Biochemist: What is the target, and where does the binder sit?

Structural biologist: It is a clan AA aspartic protease from Alphaproteobacteria, possibly just one domain. A nanobody is modelled against several strands, neighboring loops and a helical stretch. The structures and binding effects here are a model's informed guesses, not measurements.

Biochemist: Here are the sequences, each numbered sequentially rather than by an antibody scheme.

Target: MGVFRQALRLSNMARPEIEAIDAKALVDSGALELCIPKHLAIQLKLETVEQREITTADGAKHLVDYVGPVRVEMFGRKAITGALVVGDEVLLGAVPMETMDVLIDPRRMQVIPNPDNPNVPAAIVKGAR

Starting nanobody: QVQLQESGGGLVQPGGSLRLSCAASGRVPGVLSMSWFRQAPGKEREFVAVATVKPDETFYADSVQGRFTVSRDDAKNTVYLQMNSLKPEDTAVYYCAIERIISVDDSKLYWGQGTQVTVSS

Predicted complex (target, then binder):
């Protein structure tokens, strides 16, 4: 299982005057959520919604801030979601990838638009099917 | 072309409640979010609340947290804002907005025309 990064853009939907941030996110299909480091949450002035419990790889449990609304962009695809404030890198999990209808291509070690829908998701609101 | 129509605004005393509705006409595939913003006289338009579609979550400005509730009815292409414990500083024109994906590298934010909410004794 290779480790790779994908360029993306992050912004605060609630504060559009704040300059968006370009980042190289670590792609992790085993993670569910978007994760961002604290300094980016501060830079984007993201508000804490609640705290959430996470379990790290060693089994330890921690409460971390869940912030939002975060806008995530890549390829022109977009997701609006919350993010866990944890770690020192941006982590791209399954939720934002599903919203943007993108997949991991393990042969090229990159994120690509879903090849069945290379242009636009047909109806992400009404038909996730 | 998506058109949005807000309703439910009005005059209310402090501590009162209002429920705003915003209905979208036409076909609205690919919605990312349905949201509310407000603009008081002499101020910039500010974020109030958003209901996201995937994931299905809500986010609020600090000034309204615990008092306002945003919700969606996808079958009617409608977003609601339940406003409780209203204060004079909530006086503003309230706008709904829908953001949808329209192409691979583009999305569009559609705005309603606004509905006036006035909170005064």
């Amino acid at each position: 299982m290779g480790v790779f990064r994908q360029a993306l853009r992050l912004s605060n939907m609630a504060r559009p005057e704040i300059e968006a941030i370009d980042a190289k996110a670590l792609v992790d299909s085993g993670a569910l959520e978007l994760c961002i480091p604290k300094h980016l949450a501060i830079q984007l002035k993201l508000e804490t919604v609640e705290q959430r419990e996470i379990t790290t790889a060693d089994g330890a449990k921690h409460l971390v801030d869940y912030v939002g609304p975060v806008r995530v962009e890549m390829f022109g695809r977009k997701a609006i979601t919350g993010a866990l404030v944890v770690g020192d890198e941006v982590l791209l999990g399954a939720v934002p990838m599903e919203t943007m209808d993108v997949l991991i291509d393990p042969r090229r070690m990159q994120v690509i638009p879903n090849p069945d829908n290379p242009n636009v998701p047909a109806a992400i609101v009404k038909g996730a099917r | 072309q998506v058109q949005l129509q807000e309703s439910g605004g009005g005059l209310v005393q402090p501590g009162g409640s209002l429920r705003l509705s915003c209905a979208a006409s036409g076909r609205v595939p690919g919605v990312l979010s349905m949201s509310w913003f407000r603009q008081a006289p002499g101020k910039e338009r500010e974020f109030v609340a958003v209901a996201t579609v995937k994931p299905d979550e809500t986010f609020y400005a600090d000034s309204v947290q615990g008092r306002f509730t945003v919700s969606r009815d996808d079958a009617k292409n409608t977003v609601y804002l339940q406003m409780n414990s209203l204060k004079p500083e909530d006086t503003a024109v309230y706008y709904c907005a829908i953001e949808r994906i329209i192409s691979v590298d583009d999305s569009k934010l559609y705005w309603g025309q606004g509905t006036q909410v006035t909170v005064s004794s």

Mutations are always in the nanobody, and the residues they touch are the target's. What about Leu32→Phe, Thr52→Tyr, Pro55→Leu and Asp105→Tyr?

Structural biologist: Leu32 rests on Lys78, Thr52 on Ile80, and Pro55 on Thr81 and Val95; Asp105 grazes Phe75. This variant is predicted to bind far worse than the start, with no reliable placement. Larger side chains may crowd the interface.

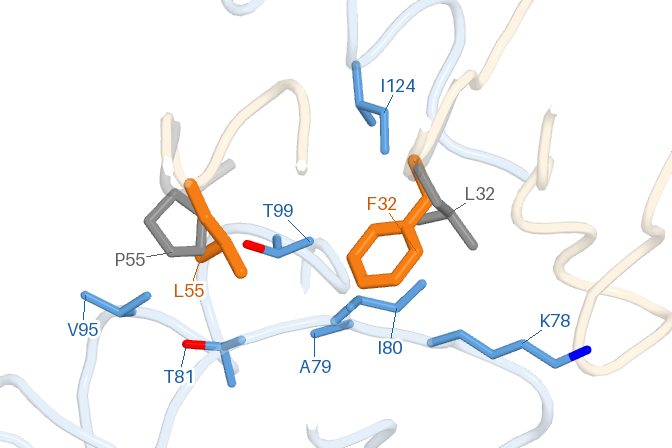
Pro55→Leu and Leu32→Phe near Lys78, Thr81 and Val95, with old side chains gray, new ones orange and target residues blue. Dashes in these pictures mark polar contacts in a single prediction; the description keeps to bonds found in a majority of the models.

Biochemist: And Gly30→Trp with Phe59→Ile?

Structural biologist: Gly30 skims Ile124, while Phe59, in CDR2, covers Val49, Gly68, Pro69, Thr81 and Gly82. The calculation strongly disfavors the pair and finds no convincing pose. A flat ring may suit that glycine-rich patch better than a branched chain.

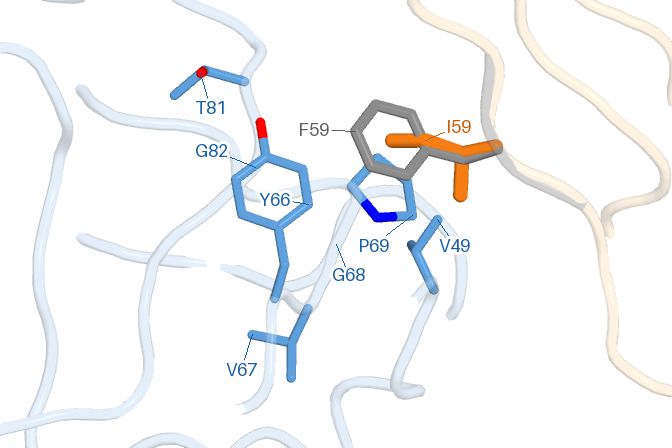
Phe59→Ile beside Val49, Gly68 and Pro69.

Biochemist: Ser35→Ala, Phe59→Asp and Ser107→Gly?

Structural biologist: Besides Phe59's packing, Ser35 brushes Met13 and Ser107 hydrogen-bonds to Lys78. A much weaker binder is expected, its position uncertain. Burying aspartate on a largely nonpolar patch is probably costly.

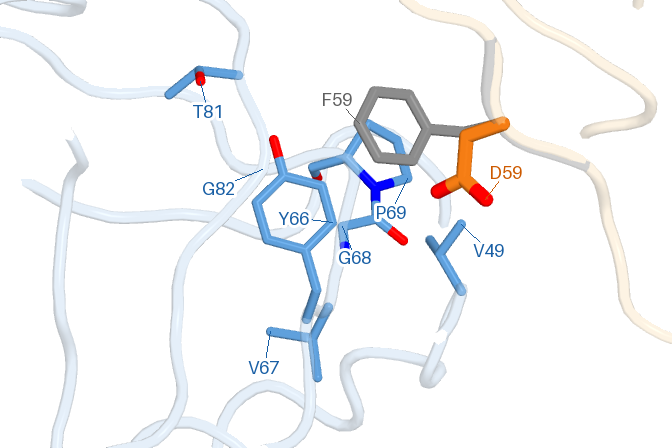
Phe59→Asp beside Val49, Pro69 and Gly82.

Biochemist: How about Ser33→Arg and Asp105→Asn?

Structural biologist: Ser33 lightly touches Met13 and Ile80; Asp105, Phe75 and Gly76. The modelled interface deteriorates sharply, leaving no dependable pose. Those slight contacts explain little, though arginine may not fit.

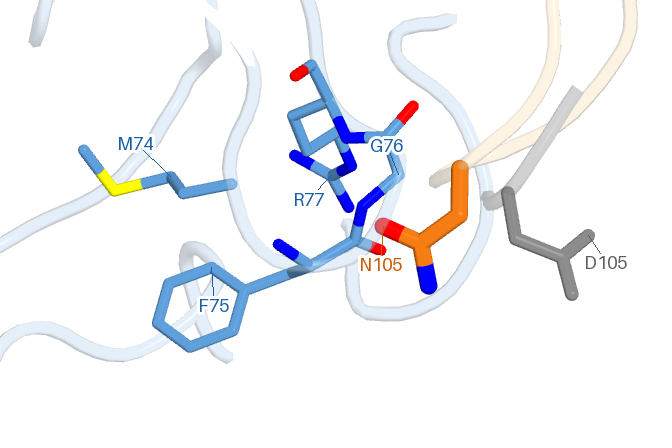
Asp105→Asn near Phe75 and Gly76.

Biochemist: Gly30→Asn with Ser103→Thr?

Structural biologist: Gly30 has only its glancing contact with Ile124, and Ser103 one with Asn119. The variant is favored and becomes the best design so far. Asn30 packs against Val120, while Thr103 stays marginal. The binder's Leu32 also gains Ile80, and its Val104 gains Arg77, so broader packing may be responsible.

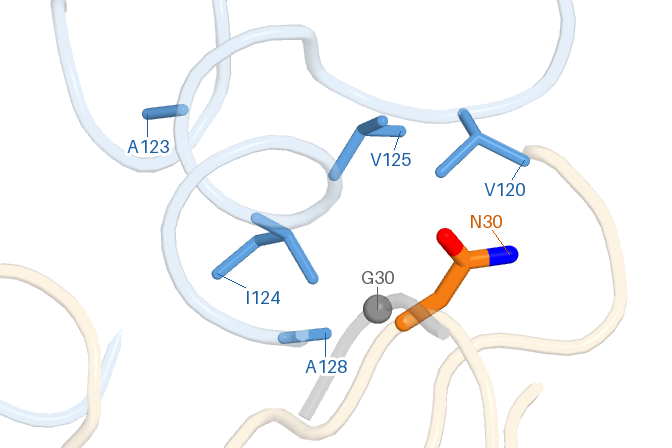
Gly30→Asn near Val120 and Ile124.

Biochemist: From there, Asn30→Phe, Glu57→Leu, Glu99→Gly and Val104→Pro?

Structural biologist: Asn30 meets Val120. Glu57 forms a salt bridge with Arg52 and a hydrogen bond with Tyr66; Glu99 pairs with Arg71 and Lys78. Val104 lies against Arg77, Pro118 and Asn119. Predicted binding is far worse, without a trustworthy pose. Removing both glutamates plausibly strands the target's positive charges.

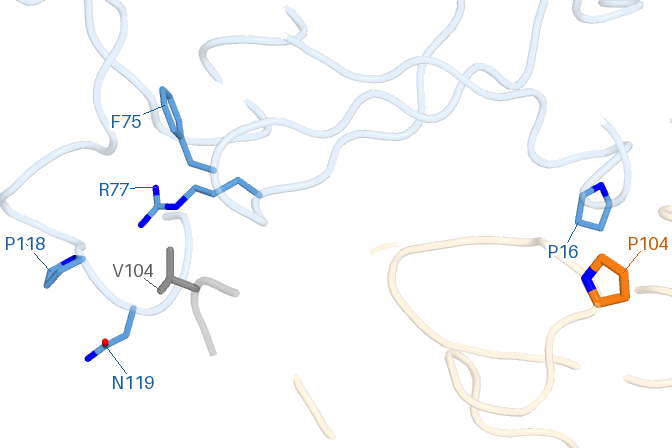
Val104→Pro near Arg77, Pro118 and Asn119.

Biochemist: Ser33→Trp, Pro55→Thr and Phe59→Gly?

Structural biologist: Ser33 sits near Met13 and Ile80, Pro55 on Thr81 and Val95, and Phe59 over Pro69. The calculation heavily disfavors this set and cannot place it confidently. Glycine would leave the ring's patch bare, and tryptophan may add crowding.

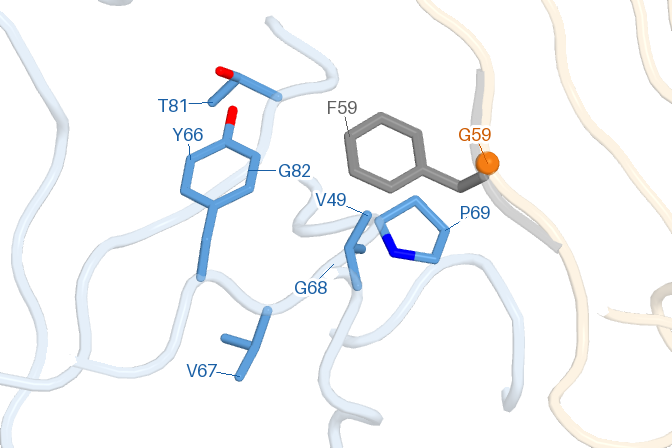
Phe59→Gly beside Val49, Gly68 and Pro69.

Biochemist: What do Val28→Ile, Glu57→Tyr and Asp105→Ile do?

Structural biologist: Val28 grazes Ala128 and Asp105 grazes Phe75, whereas Glu57 holds Arg52 and Tyr66. This is expected to be a weaker binder. Tyr57 packs on Thr81, which the binder's Pro55 loses; Ile28 has no lasting contact and Ile105 stays peripheral. The new packing probably cannot replace the salt bridge and hydrogen bond.

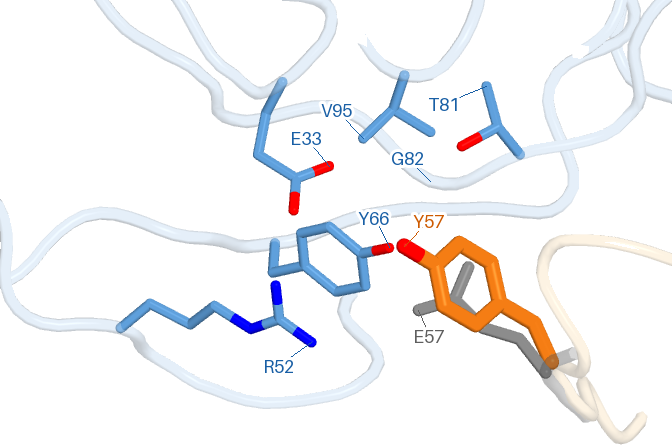
Glu57→Tyr near Arg52, Tyr66 and Thr81.

Biochemist: Asn30→Gly, Val31→Thr and Val53→Pro?

Structural biologist: Asn30 packs against Val120 and Val53 against Gly127; Val31 skims Ile124 and Ala128. The modelled interface deteriorates. The nanobody shifts, Gly30 loses contact, and Thr31 and Pro53 only brush the target. The binder's Lys54 trades its backbone bond to Thr99 for bonds to the target's Glu33 and Tyr66, while Pro55 leaves Thr81 and Val95. Proline may reshape CDR2.

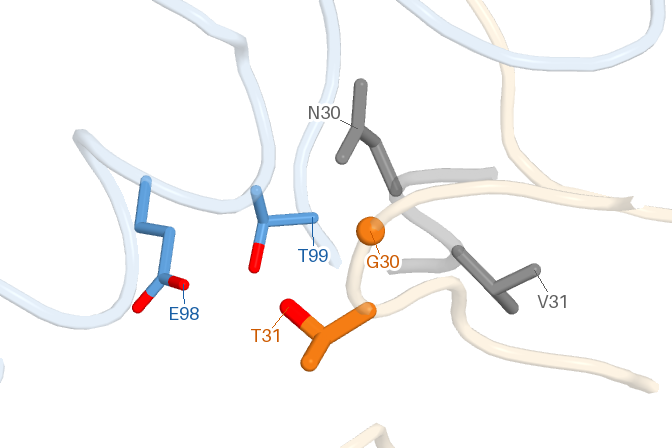
Asn30→Gly and Val31→Thr near the target's Glu98 and Thr99.

Biochemist: Ser35→Asp, Val50→Ala and Val53→Ala?

Structural biologist: Ser35 borders Met13, Val50 packs on Met13 and Pro69, and Val53 on Gly127. The prediction is for much worse binding, with no settled pose. Trimming both valines likely sacrifices packing while aspartate brings charge beside methionine.

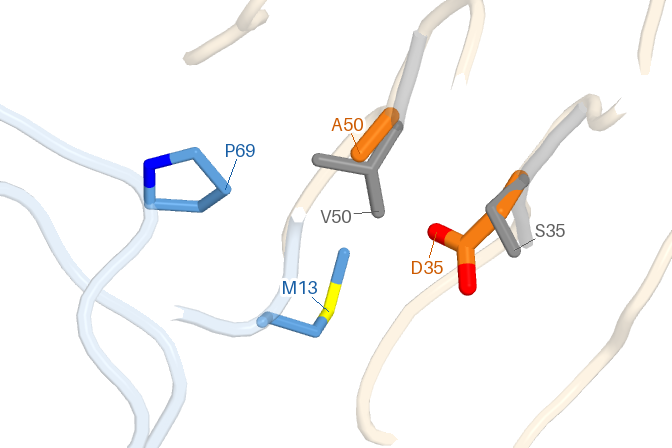
Val50→Ala and Ser35→Asp near Met13 and Pro69.

Biochemist: Take Lys54→Leu, Phe59→Asp, Ile101→Val and Val104→Leu.

Structural biologist: Lys54 touches Ala123 and bonds through its backbone to Thr99. Phe59 covers Pro69, Ile101 meets Val120, and Val104 shares a backbone bond with Asn119. The variant is strongly disfavored, its placement unreliable. Replacing the ring with a charge is again a suspect.

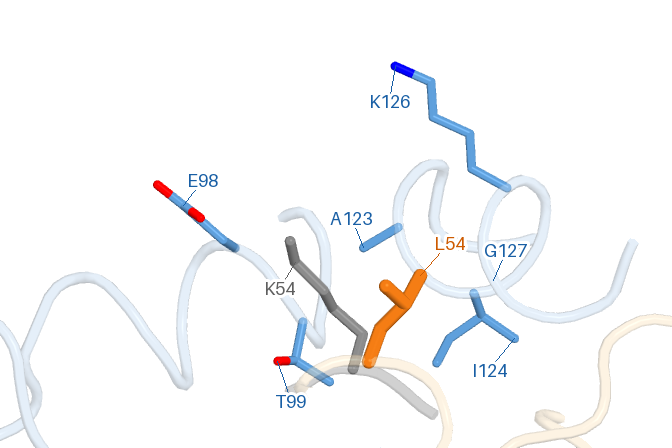
Lys54→Leu near Thr99 and Ala123.

Biochemist: Val28→Leu, Ser35→Glu and Phe59→Tyr?

Structural biologist: Val28 and Ser35 just reach Ala128 and Met13, respectively; Phe59 fills its usual patch. A far weaker binder is expected. Leu28 makes no steady contact, and Glu35 presses on Met13. Tyr59 keeps most of the packing and hydrogen-bonds to Gly82's backbone, but loses Thr81. The binder's Asp62 and Val104 also lose contacts. Burying Glu35 could be the cost, so tyrosine cannot be blamed alone.

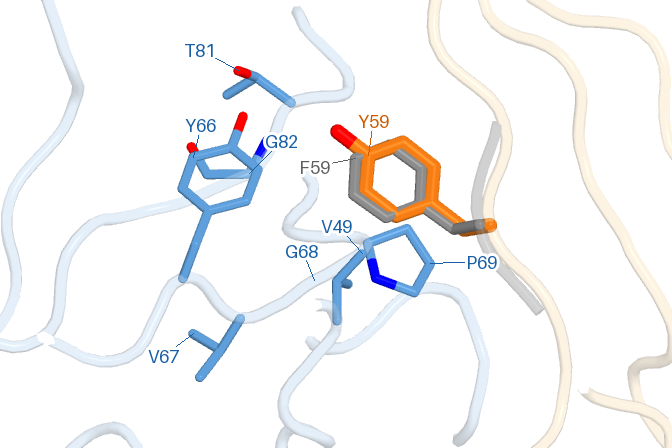
Phe59→Tyr beside Gly68, Pro69 and Gly82.

Biochemist: Val28→Thr, Val31→Ile, Val104→Pro and Lys108→Arg?

Structural biologist: Val28 and Val31 graze the target's tail, and Lys108 has no steady partner. Val104 packs on Arg77, Pro118 and Asn119, bonding to Asn119's backbone. The modelled interface improves, making this the best design so far. Pro104 now shares a backbone bond with Arg77 and packs on Asn119; the other new residues touch little or nothing. Proline may steady CDR3, which suggests its earlier companions caused that variant's decline.

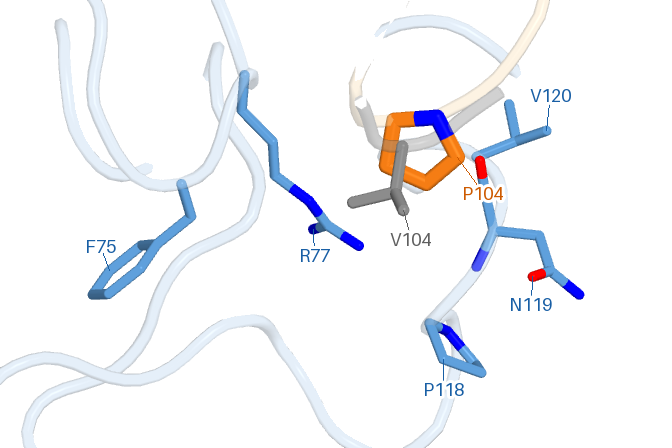
Val104→Pro near Arg77 and Asn119.

Biochemist: On that background, Ser33→Glu, Val50→Met, Glu99→Trp and Asp105→Ala?

Structural biologist: Ser33 and Asp105 make light contacts, Val50 rests on Met13 and Pro69, and Glu99 pairs with Arg71. The variant is predicted to bind far worse, and no clear pose emerges. Added bulk and a lost salt bridge are both plausible causes.

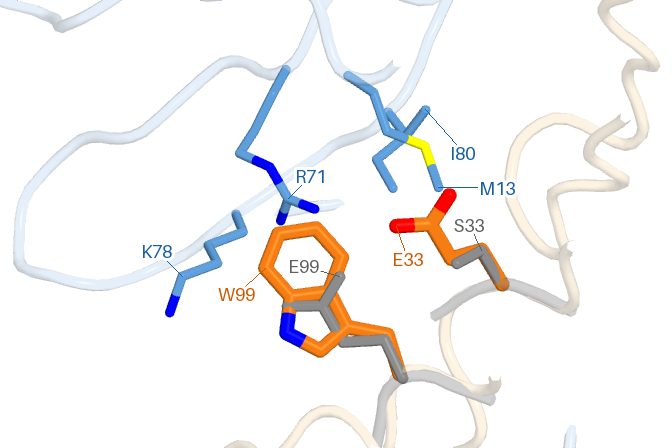
Glu99→Trp and Ser33→Glu near Met13, Arg71 and Ile80.

Biochemist: Val50→Tyr, Thr52→Met and Pro104→Gln?

Structural biologist: Val50 meets Met13 and Pro69, Thr52 meets Ile80, and Pro104 holds Arg77 and Asn119. The calculation disfavors these by a wide margin, with the pose unresolved. The CDR2 positions may lack room, and glutamine may loosen CDR3.

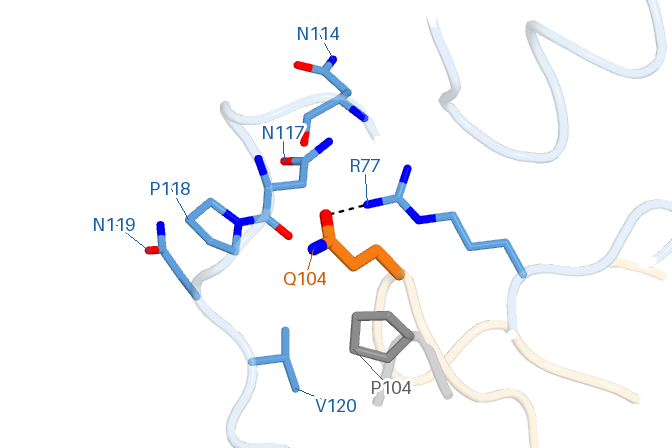
Pro104→Gln near Arg77 and Asn119.

Biochemist: Pro55→Met, Phe59→Asn and Asp106→Gln?

Structural biologist: Pro55 lies on Thr81 and Val95, Phe59 spans its patch, and Asp106 brushes Lys78. Much weaker binding is expected, with no credible placement. Losing both rings probably undermines CDR2's fit.

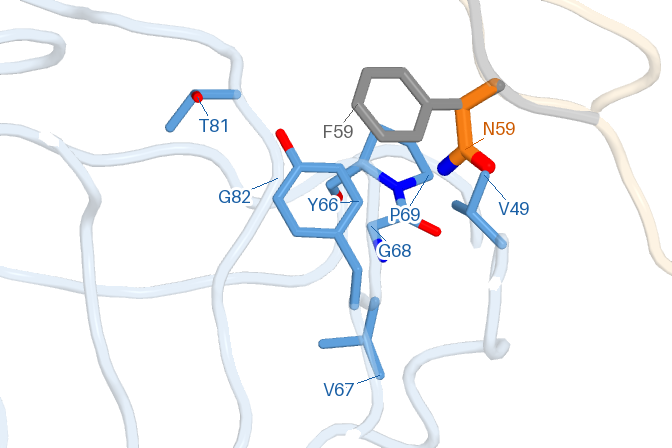
Phe59→Asn beside Val49, Pro69 and Gly82.

Biochemist: Ser33→Ala, Thr58→Lys and Ile101→Val?

Structural biologist: Ser33 skims Met13 and Ile80, Thr58 has no regular partner, and Ile101 now only grazes Pro121. This variant is predicted to bind better and becomes the best design so far. Val101 packs against Arg77, Pro121 and Ile124, and the binder's Glu99 gains Ile80. Ala33 and Lys58 leave their contacts unchanged. Smaller side chains may let CDR3 settle closer, though no mutation is isolated.

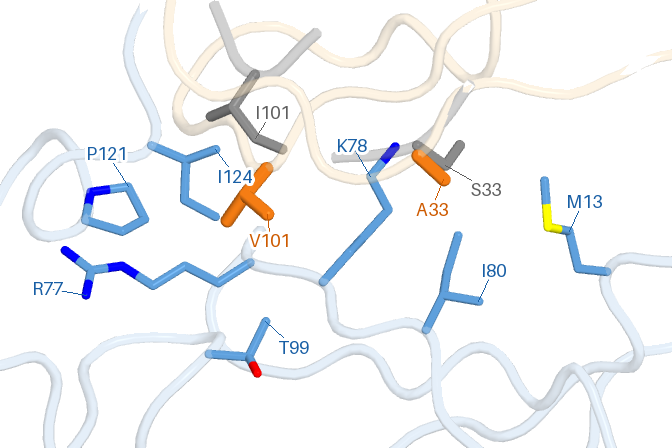
Ile101→Val and Ser33→Ala near Met13, Arg77, Pro121 and Ile124.

Biochemist: And Leu32→Phe, Phe59→Leu, Thr103→Met and Ser107→Asp?

Structural biologist: Leu32 lies along Lys78, Ala79 and Ile80, and Phe59 over Pro69. Thr103 brushes Gly76 and Asn119, while Ser107 makes a backbone bond to Lys78. The modelled interface deteriorates greatly, with no firm pose. Greasiness alone may not replace the flat ring at 59, and phenylalanine may crowd position 32.

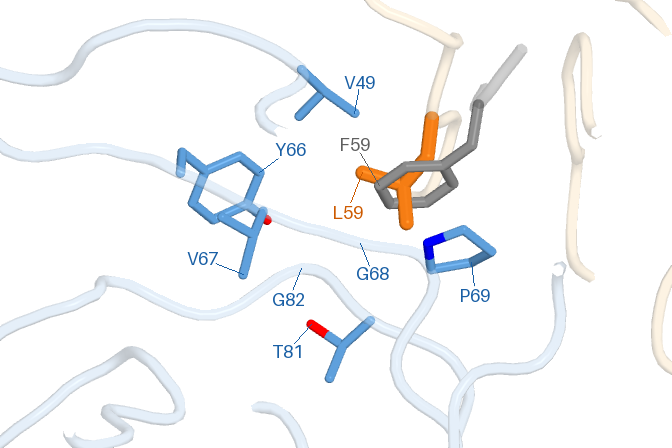
Phe59→Leu beside Val49, Gly68 and Pro69.

Biochemist: Which design comes out best overall?

Structural biologist: The one carrying Val28→Thr, Gly30→Asn, Val31→Ile, Ser33→Ala, Thr58→Lys, Ile101→Val, Ser103→Thr, Val104→Pro and Lys108→Arg. It is predicted to bind far better than the start, with a confidently modelled interface.

Final nanobody: QVQLQESGGGLVQPGGSLRLSCAASGRTPNILAMSWFRQAPGKEREFVAVATVKPDEKFYADSVQGRFTVSRDDAKNTVYLQMNSLKPEDTAVYYCAIERVITPDDSRLYWGQGTQVTVSS

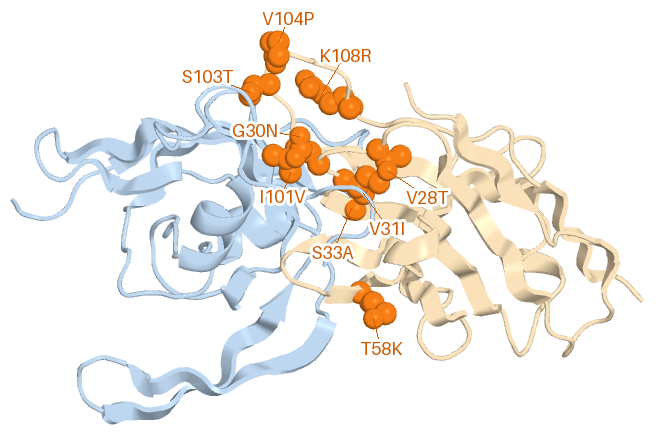
The final complex, with the target pale blue, the binder pale orange and changed side chains as orange spheres.

Biochemist: So what does this target want?

Structural biologist: The predictions favor keeping the nanobody's CDR2 intact: flat Phe59 over the target's Gly68 and Pro69, compact Val50 against Met13, Thr52 against Ile80, and Pro55 against Thr81 and Val95. They favor acidic side chains facing the target's basic ones, Glu57 with Arg52 and Glu99 with Arg71 and Lys78. Leu32 supplies aliphatic packing along the Lys78 strand, and the favored variants add small Ala33, snug Val101 and rigid Pro104.

Variants that replace Phe59, Pro55 or either glutamate, resize Val50, or put bulk or charge at 33 or acid at 35 are all disfavored. Because the mutations always come in groups, these are patterns to follow rather than established effects of single residues.